The target is a cupredoxin domain-containing protein from Pseudomonadota.

Target sequence: MRRLSIALLFALPFGTATAETVEVRIEKYKFVPEEIKIKAGDTVVWKSYEKRGYHTVWFKERGLPESEPMFPDESWQMKFETQGEHPYVCGPHPEMTGRVIVE

Starting nanobody, numbered sequentially along the chain: ELQLVESGGGLVQAGGSLTVSCAASGRTFDIIYMGWSRQAPGKERELVAGIVWDGYLYYADTVKGRFTISRDNAKNTLYLQMNSLKPEDTAMYYCAAKLLLPSGEDKKYWGQGTQVTVSG

Here is the predicted structure of the unmutated complex.
């Protein structure tokens, strides 16, 4: 019998949610999906699928710093702890909007 | 091959000002981004300021309002004017540039750095 004491690995608490990473695509001057719902503790990754140009993520209404520019195939991420709505824009393209809803 | 050469670093008193420069030479006409990063001893390199080919500016919160990035396109030279300097601004300052390759990919190039030391 080679049962490791993996029962120690079963010490994960019942009902503990595992933090997830969710991708928002940046393509054709849009955040896709425009609205995303996540749980507190989750991470969102924005990745550019543009062929050219650049974009940022800026939670202006929250007073947060603008992300660095993302050129094609580049990404930027942020972990969310606070419940509620987090609207954002692309700084150079303020008509590009998105929203993260933290439940 | 694109080459980046920083200059203008030195010793300055806290509260003082200093301008560092980065001269780009070689293959310069496809530059899409230039910026400054810095690395203090024992710390990770951090982005300080950047400028995109269309003039869009980025500043780290730690330098916003004190530092000004600019570019002279005729001279292919990037500048960082640093005012109200603090001891925590002490670092090696690196110039970086991104080139758009014919393949449609971009490539990042770094200079050798210039030391800025803020005393007091």
């Amino acid at each position: 019998m080679r049962r490791l004491s993996i029962a120690l690995l079963f010490a994960l608490p019942f009902g503990t949610a595992t933090a997830e990473t969710v991708e928002v695509r940046i393509e054709k001057y849009k955040f896709v999906p425009e609205e995303i719902k996540i749980k507190a503790g989750d991470t969102v990754v924005w990745k550019s699928y543009e062929k050219r140009g650049y974009h940022t993520v800026w939670f202006k209404e929250r007073g947060l710093p603008e992300s660095e520019p993302m050129f094609p195939d580049e990404s930027w991420q942020m972990k969310f702890e606070t419940q509620g709505e987090h609207p954002y824009v692309c700084g150079p393209h303020p008509e590009m909007t998105g929203r993260v809803i933290v439940e | 091959e694109l080459q980046l050469v920083e200059s203008g670093g030195g010793l300055v008193q806290a509260g003082g000002s200093l301008t560092v420069s980065c001269a780009a030479s070689g293959r310069t006409f496809d530059i899409i981004y230039m910026g400054w990063s810095r690395q203090a001893p024992g710390k990770e390199r951090e982005l300080v300021a950047g400028i995109v080919w269309d003039g869009y500016l980025y500043y780290a919160d730690t330098v916003k309002g004190r530092f000004t990035i600019s570019r002279d396109n005729a001279k292919n030279t990037l500048y960082l004017q640093m005012n109200s300097l603090k001891p925590e601004d002490t670092a090696m300052y690196y110039c970086a540039a991104k080139l758009l390759l014919p393949s449609g990919e971009d490539k990042k190039y770094w200079g050798q750095g210039t030391q800025v030391t803020v005393s007091g």

All structures and outcomes here are computed predictions, and none has been checked by experiment.

## Y58M

The binder is altered by Y58M, replacing a CDR2 tyrosine that lies against target S67, E68 and P69. Its predicted grip is thereby greatly tightened. M58 touches target E66 and P69, and the pose shifts. Binder V52 reaches P69, K98 gains a salt bridge to E68 and a hydrogen bond to the P69 backbone, and D106 escapes the like charge of target E74. The slimmer side chain probably lets the whole interface settle. This mutant becomes the parent.

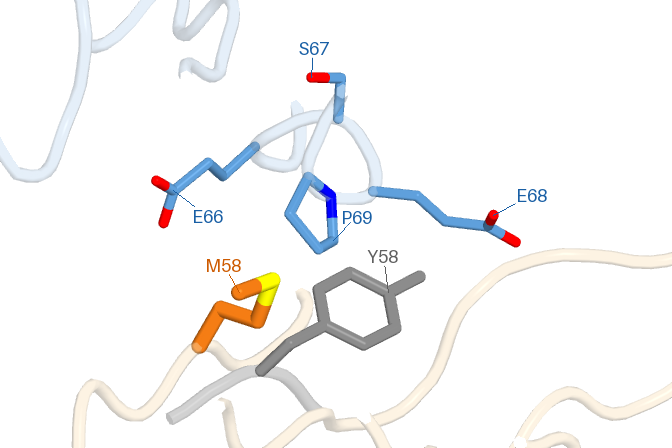
Y58M beside target E66, S67, E68 and P69, with the old side chain gray, the new one orange and target residues blue. In every panel, a dashed line is a polar contact in that particular model; only those that persist from model to model count as bonds in the text.

## V52G

Binder V52, in CDR2, rests on target Y54 and P69. In the V52G mutant, the modelled hold is far weaker, and the parent stays. No reliable pose emerges, but glycine presumably leaves a hydrophobic gap and a more flexible loop.

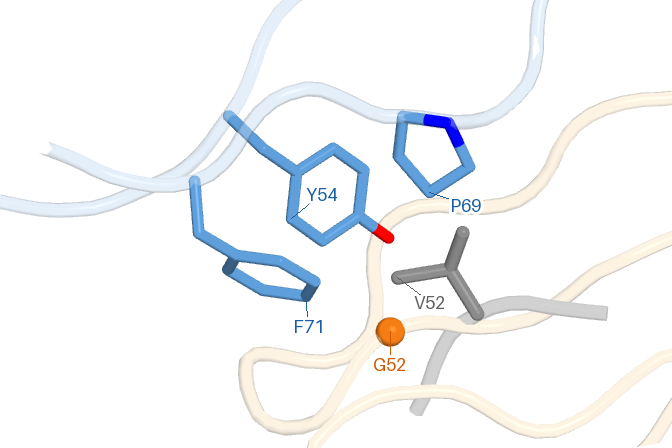
V52G with target Y54, P69 and F71.

## I32V and G104K

Binder I32, in CDR1, contacts target F71, while G104, in CDR3, grazes target D73. It would seem that I32V with G104K leaves predicted affinity higher, and both are carried forward. V32 keeps F71, K104 finds no lasting partner, and binder Y33 gains target E68. Added positive charge may suit this acidic surface, though the two substitutions cannot be separated.

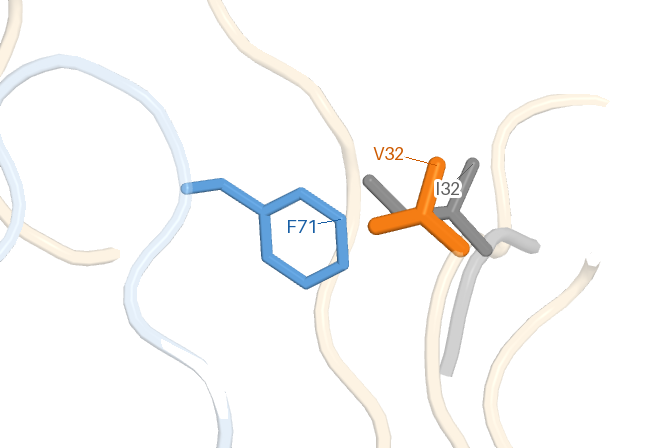
I32V with target F71.

## L57T and D106I

Neither L57 in CDR2 nor D106 in CDR3 steadily touches the target. For L57T with D106I, the computed binding verdict is favorable, and both join the parent. T57 remains uninvolved, while I106 lies against target F71 and E74. Trading a carboxylate for a hydrophobic group near an aromatic ring and a glutamate plausibly helps, although it is not tested alone.

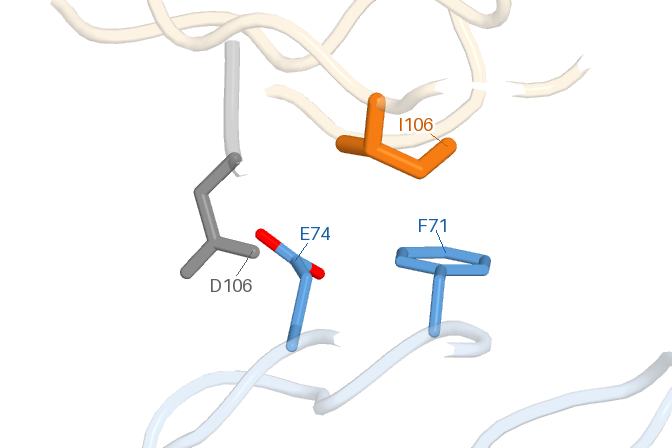
D106I with target F71 and E74, the old binder superimposed on the new pose.

## Y56R and T57L

The binder is altered by Y56R and the reversion T57L. Its Y56, in CDR2, nestles against target Y54, E66, G91 and P92 and hydrogen-bonds to E66; T57 has no stable contact. The predicted grip is loosened, so neither is kept. R56 forms a salt bridge with E66 and retains G91 and P92 but loses Y54, while binder W53 settles onto target F71. The charge pair apparently does not make up for the ring, though T57L may contribute.

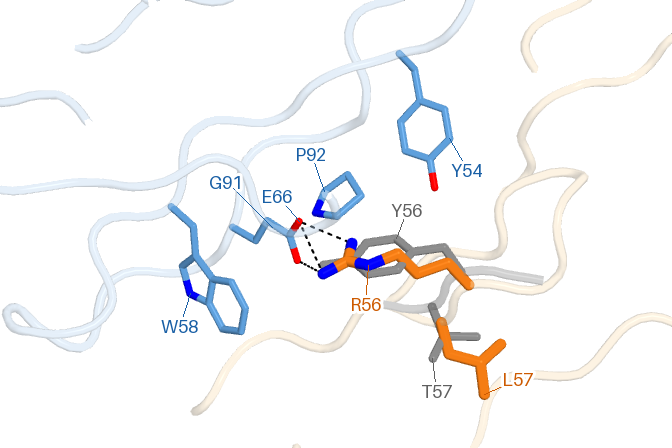
Y56R and T57L with target Y54, W58, E66, G91 and P92.

## D54Q

Binder D54, in CDR2, both touches and hydrogen-bonds to target Y54. In the D54Q mutant, the hold is predicted to be much weaker. Q54 makes no persistent contact, suggesting that the short carboxylate has the reach and geometry this tyrosine needs. The parent keeps D54.

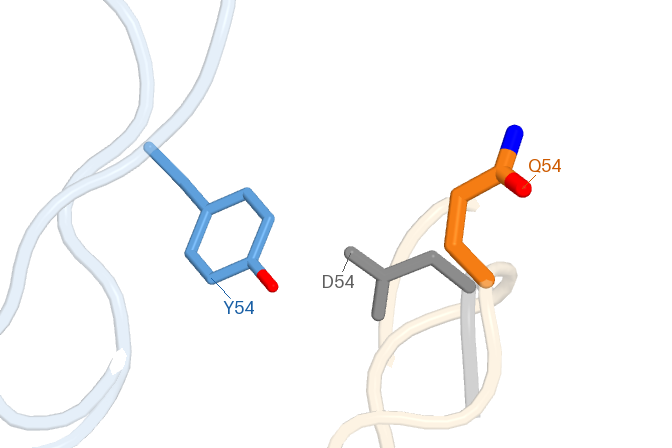
D54Q with target Y54.

## Y56T

Y56T removes the binder ring that spans target Y54, E66, G91 and P92. This would seem to leave expected affinity far below the parent's. T56 hydrogen-bonds to target Y54 but gives up the other contacts, probably because it is too short to cover the patch.

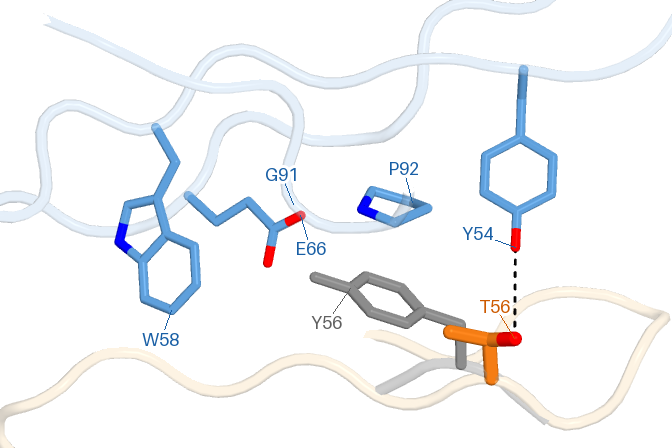
Y56T with target Y54, W58, E66, G91 and P92.

## Y33V and Y56Q

Binder Y33, in CDR1, covers target E68, P69 and F71, and Y56 bridges target Y54, E66, G91 and P92. Looking at Y33V with Y56Q, the predicted binding verdict is strongly unfavorable. The mutant cannot be placed with confidence. Losing both rings likely strips away much of the contact surface, but their shares are unknown.

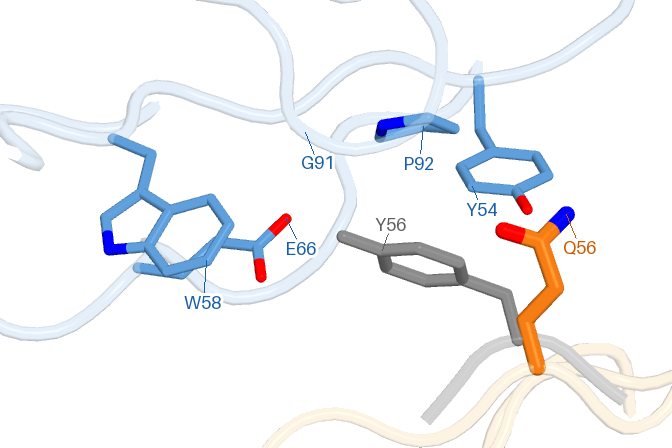
Y56Q, superimposed on the parent's pose, with target Y54, W58, E66, G91 and P92.

## D54M and I106P

The binder is altered by D54M, removing the hydrogen bond to target Y54, and I106P, replacing the side chain on target F71 and E74. Its modelled grip is sharply loosened, and the pose becomes uncertain. Methionine cannot reproduce the carboxylate's bonding, and proline may distort CDR3; either could be responsible.

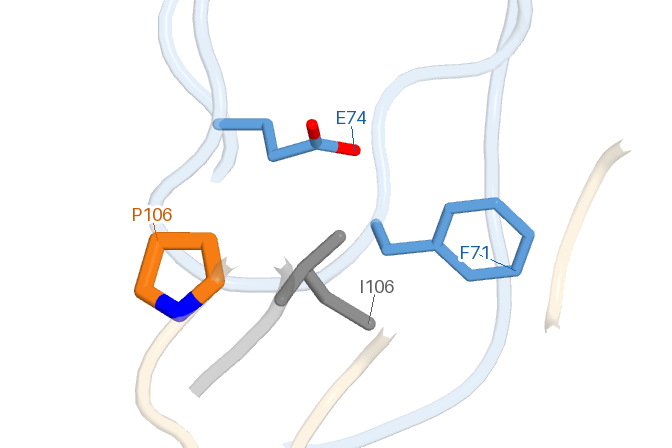
I106P, overlaid on the parent's pose, with target F71 and E74.

## Y56M

Binder Y56 offers a hydroxyl to target E66 and a broad face to Y54, G91 and P92. In the Y56M mutant, the computed hold is far weaker. M56 keeps only Y54 and P92, and binder V52 loses target P69. Hydrophobicity alone seems insufficient here, and the tyrosine stays.

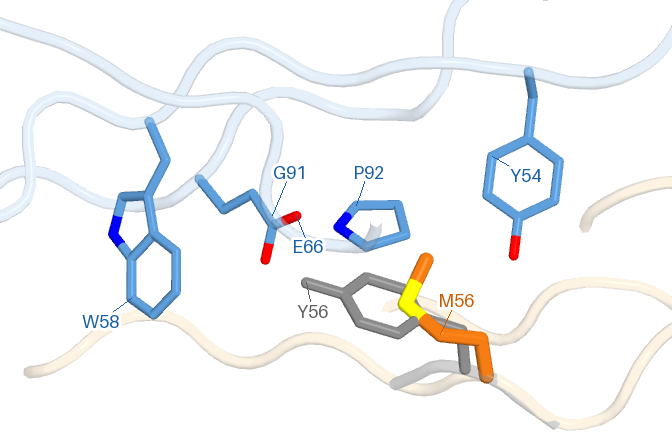
Y56M with target Y54, W58, E66, G91 and P92.

## V52Y

V52Y puts a large ring where the binder's valine meets target Y54 and P69. It appears to leave predicted affinity much lower. There is no dependable pose to inspect, but since glycine also fares badly, the site probably has a narrow tolerance for size.

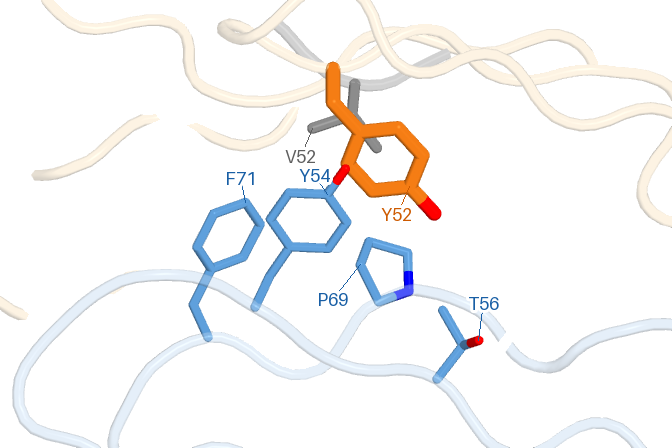
V52Y with target Y54, T56, P69 and F71.

## V52Y and K108H

Here V52Y, at the contact with target Y54 and P69, is paired with K108H, which replaces a CDR3 lysine salt-bridged to target E68. The modelled binding verdict is heavily unfavorable, and the placement is again unresolved. V52Y is damaging by itself, so the histidine's effect cannot be read.

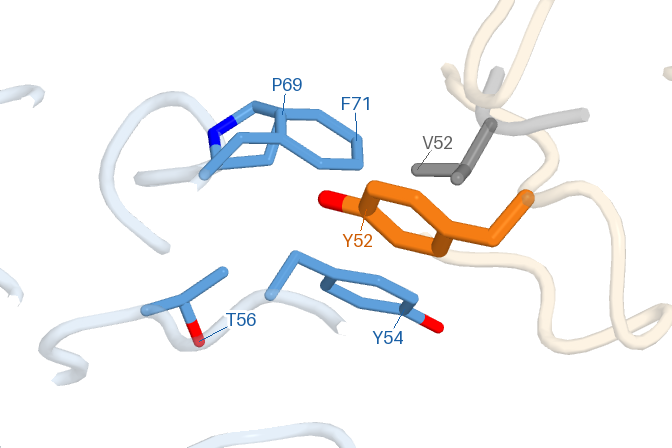
V52Y in the double mutant, with target Y54, T56, P69 and F71.

## K98H

The binder is altered by K98H in CDR3. The lysine forms salt bridges with target E68 and E74, hydrogen-bonds to the P69 backbone and runs alongside F71. The predicted grip is greatly loosened. H98 only skims the glutamates, and a new contact between binder W53 and F71 does not compensate. Histidine, shorter and mostly neutral, likely lacks both the reach and the charge.

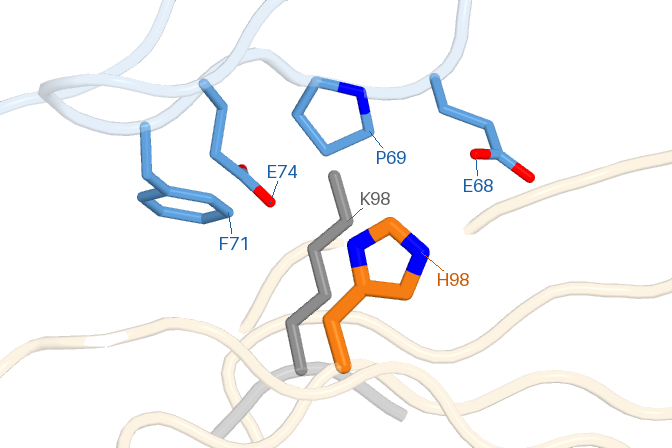
K98H with target E68, P69, F71 and E74.

## M58L

In the current parent, M58 leans on target P69. In the M58L mutant, the expected hold is essentially unchanged. Leucine keeps that contact, and binder K98 fits more closely against target E68. Either nonaromatic, hydrophobic side chain seems to suit the proline. The parent retains methionine.

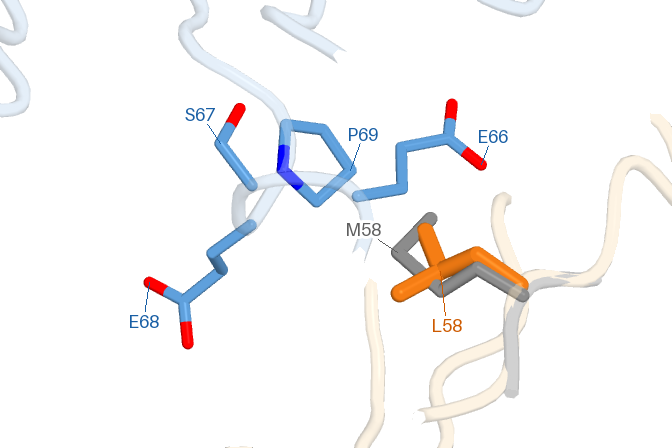
M58L with target E66, S67, E68 and P69.

## V52M and K108N

Binder V52 touches target Y54 and P69, and K108 pairs with target E68. Together, V52M and K108N would seem to leave computed affinity far lower. M52 additionally reaches target F71, and N108 hydrogen-bonds to target E74. However, E68 loses its salt bridges to binder positions 98 and 108, binder Y33 leaves F71, and Y56 leaves target Y54. Crowding and lost charge may both matter.

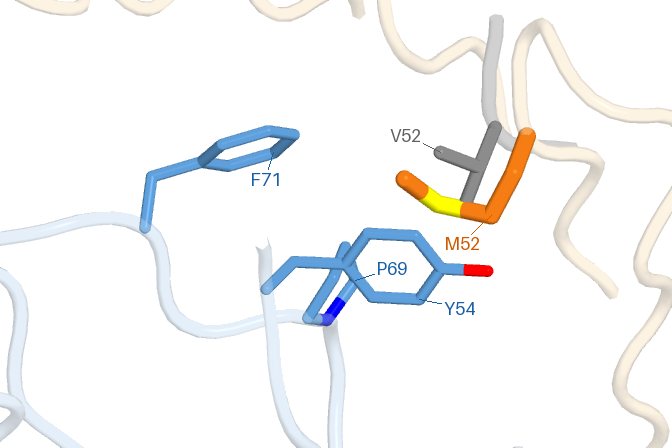
V52M with target Y54, P69 and F71.

## V52F and W53D

V52F enlarges the binder residue on target Y54 and P69, while W53D replaces a tryptophan that just brushes target F71. The predicted verdict on binding is very unfavorable. F52 adds F71 and D53 has no steady partner, while binder K98 loses its salt bridge to target E68 and framework L47 loses contact with it. The ring may wedge the surfaces apart, and another acid may be unwelcome.

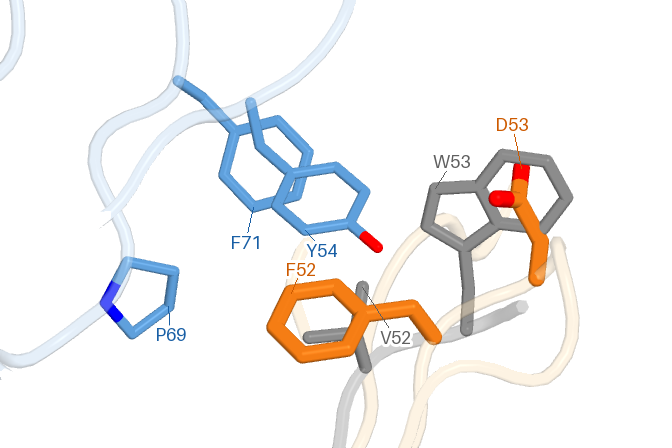
V52F and W53D with target Y54, P69 and F71.

## M58H and K98H

The binder is altered by M58H, at its contact with target P69, and K98H, at its links to target E68, P69, F71 and E74. Its computed grip is much loosened. H58 moves to target E66, and H98 scarcely reaches E68. Binder Y33, L47 and V52 lose F71, E68 and P69, respectively. K98H could account for the drop alone, leaving the cost of M58H uncertain.

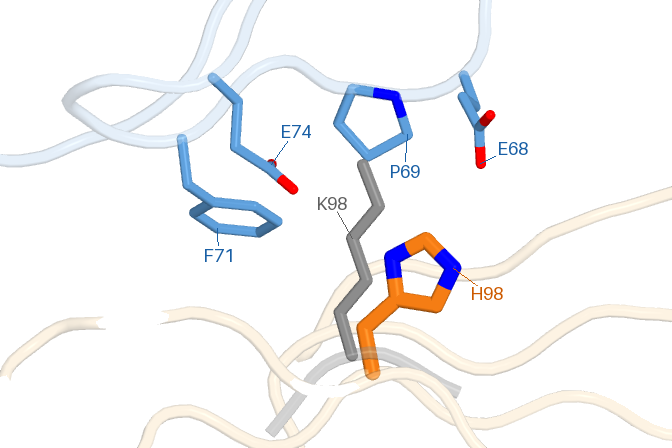
K98H in the double mutant, with target E68, P69, F71 and E74.

## V52S and I106Y

Binder V52 sits against target Y54 and P69, and I106 against target F71 and E74. With V52S and I106Y, the predicted hold is far weaker. S52 keeps Y54 but loses P69, and Y106 keeps F71 while exchanging E74 for target P72. A small polar residue probably underfills the valine's site, though the bulkier tyrosine may also hurt.

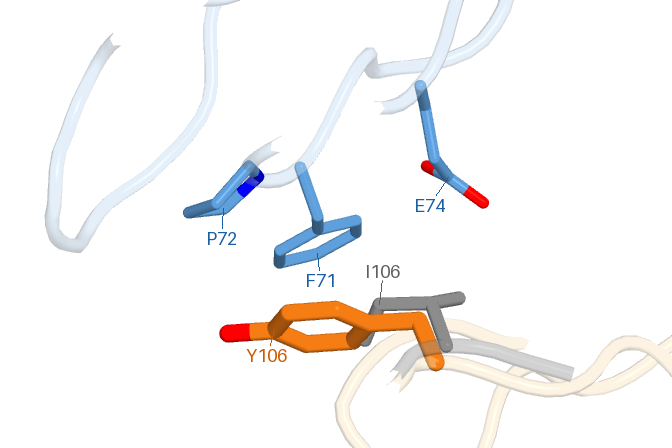
I106Y with target F71, P72 and E74.

## What the target wants

The best design in the series carries I32V, L57T, Y58M, G104K and D106I. It has a confidently modelled interface and is predicted to bind far better than the start.

Final sequence: ELQLVESGGGLVQAGGSLTVSCAASGRTFDIVYMGWSRQAPGKERELVAGIVWDGYTMYADTVKGRFTISRDNAKNTLYLQMNSLKPEDTAMYYCAAKLLLPSKEIKKYWGQGTQVTVSG

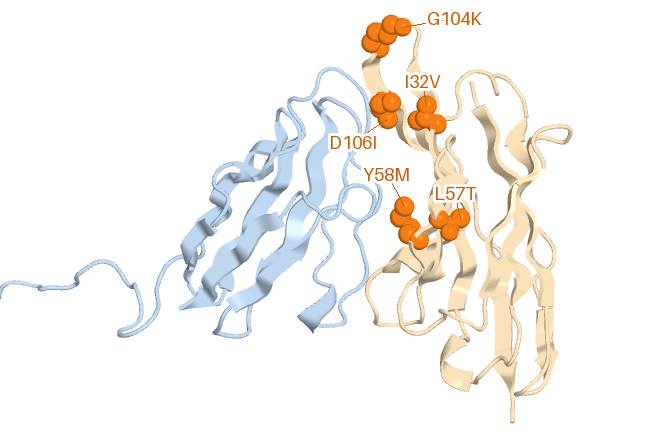
The whole final complex, with the target pale blue, the binder pale orange and side chains that differ from the start as orange spheres.

The predictions favor a binder that covers target Y54, P69 and F71 with closely fitted side chains and supplies partners for the nearby glutamates. In CDR2, that means a compact valine at 52, an aspartate at 54 to hydrogen-bond with target Y54, and a tyrosine at 56 whose ring covers target Y54, G91 and P92 while its hydroxyl meets E66. Position 58 does best with methionine or leucine against P69.

In CDR3, the models favor a long, positive lysine at 98 between target E68 and E74. Binder V32, Y33 and I106 surround F71, and L47 and K108 meet E68, although no single substitution isolates their contributions.

The predictions argue against shrinking or enlarging binder V52, replacing D54, Y56 or K98, or keeping tyrosine at 58, and more tentatively against an acid at 106. A new salt bridge or hydrogen bond is not expected to help much if it comes at the cost of these central contacts.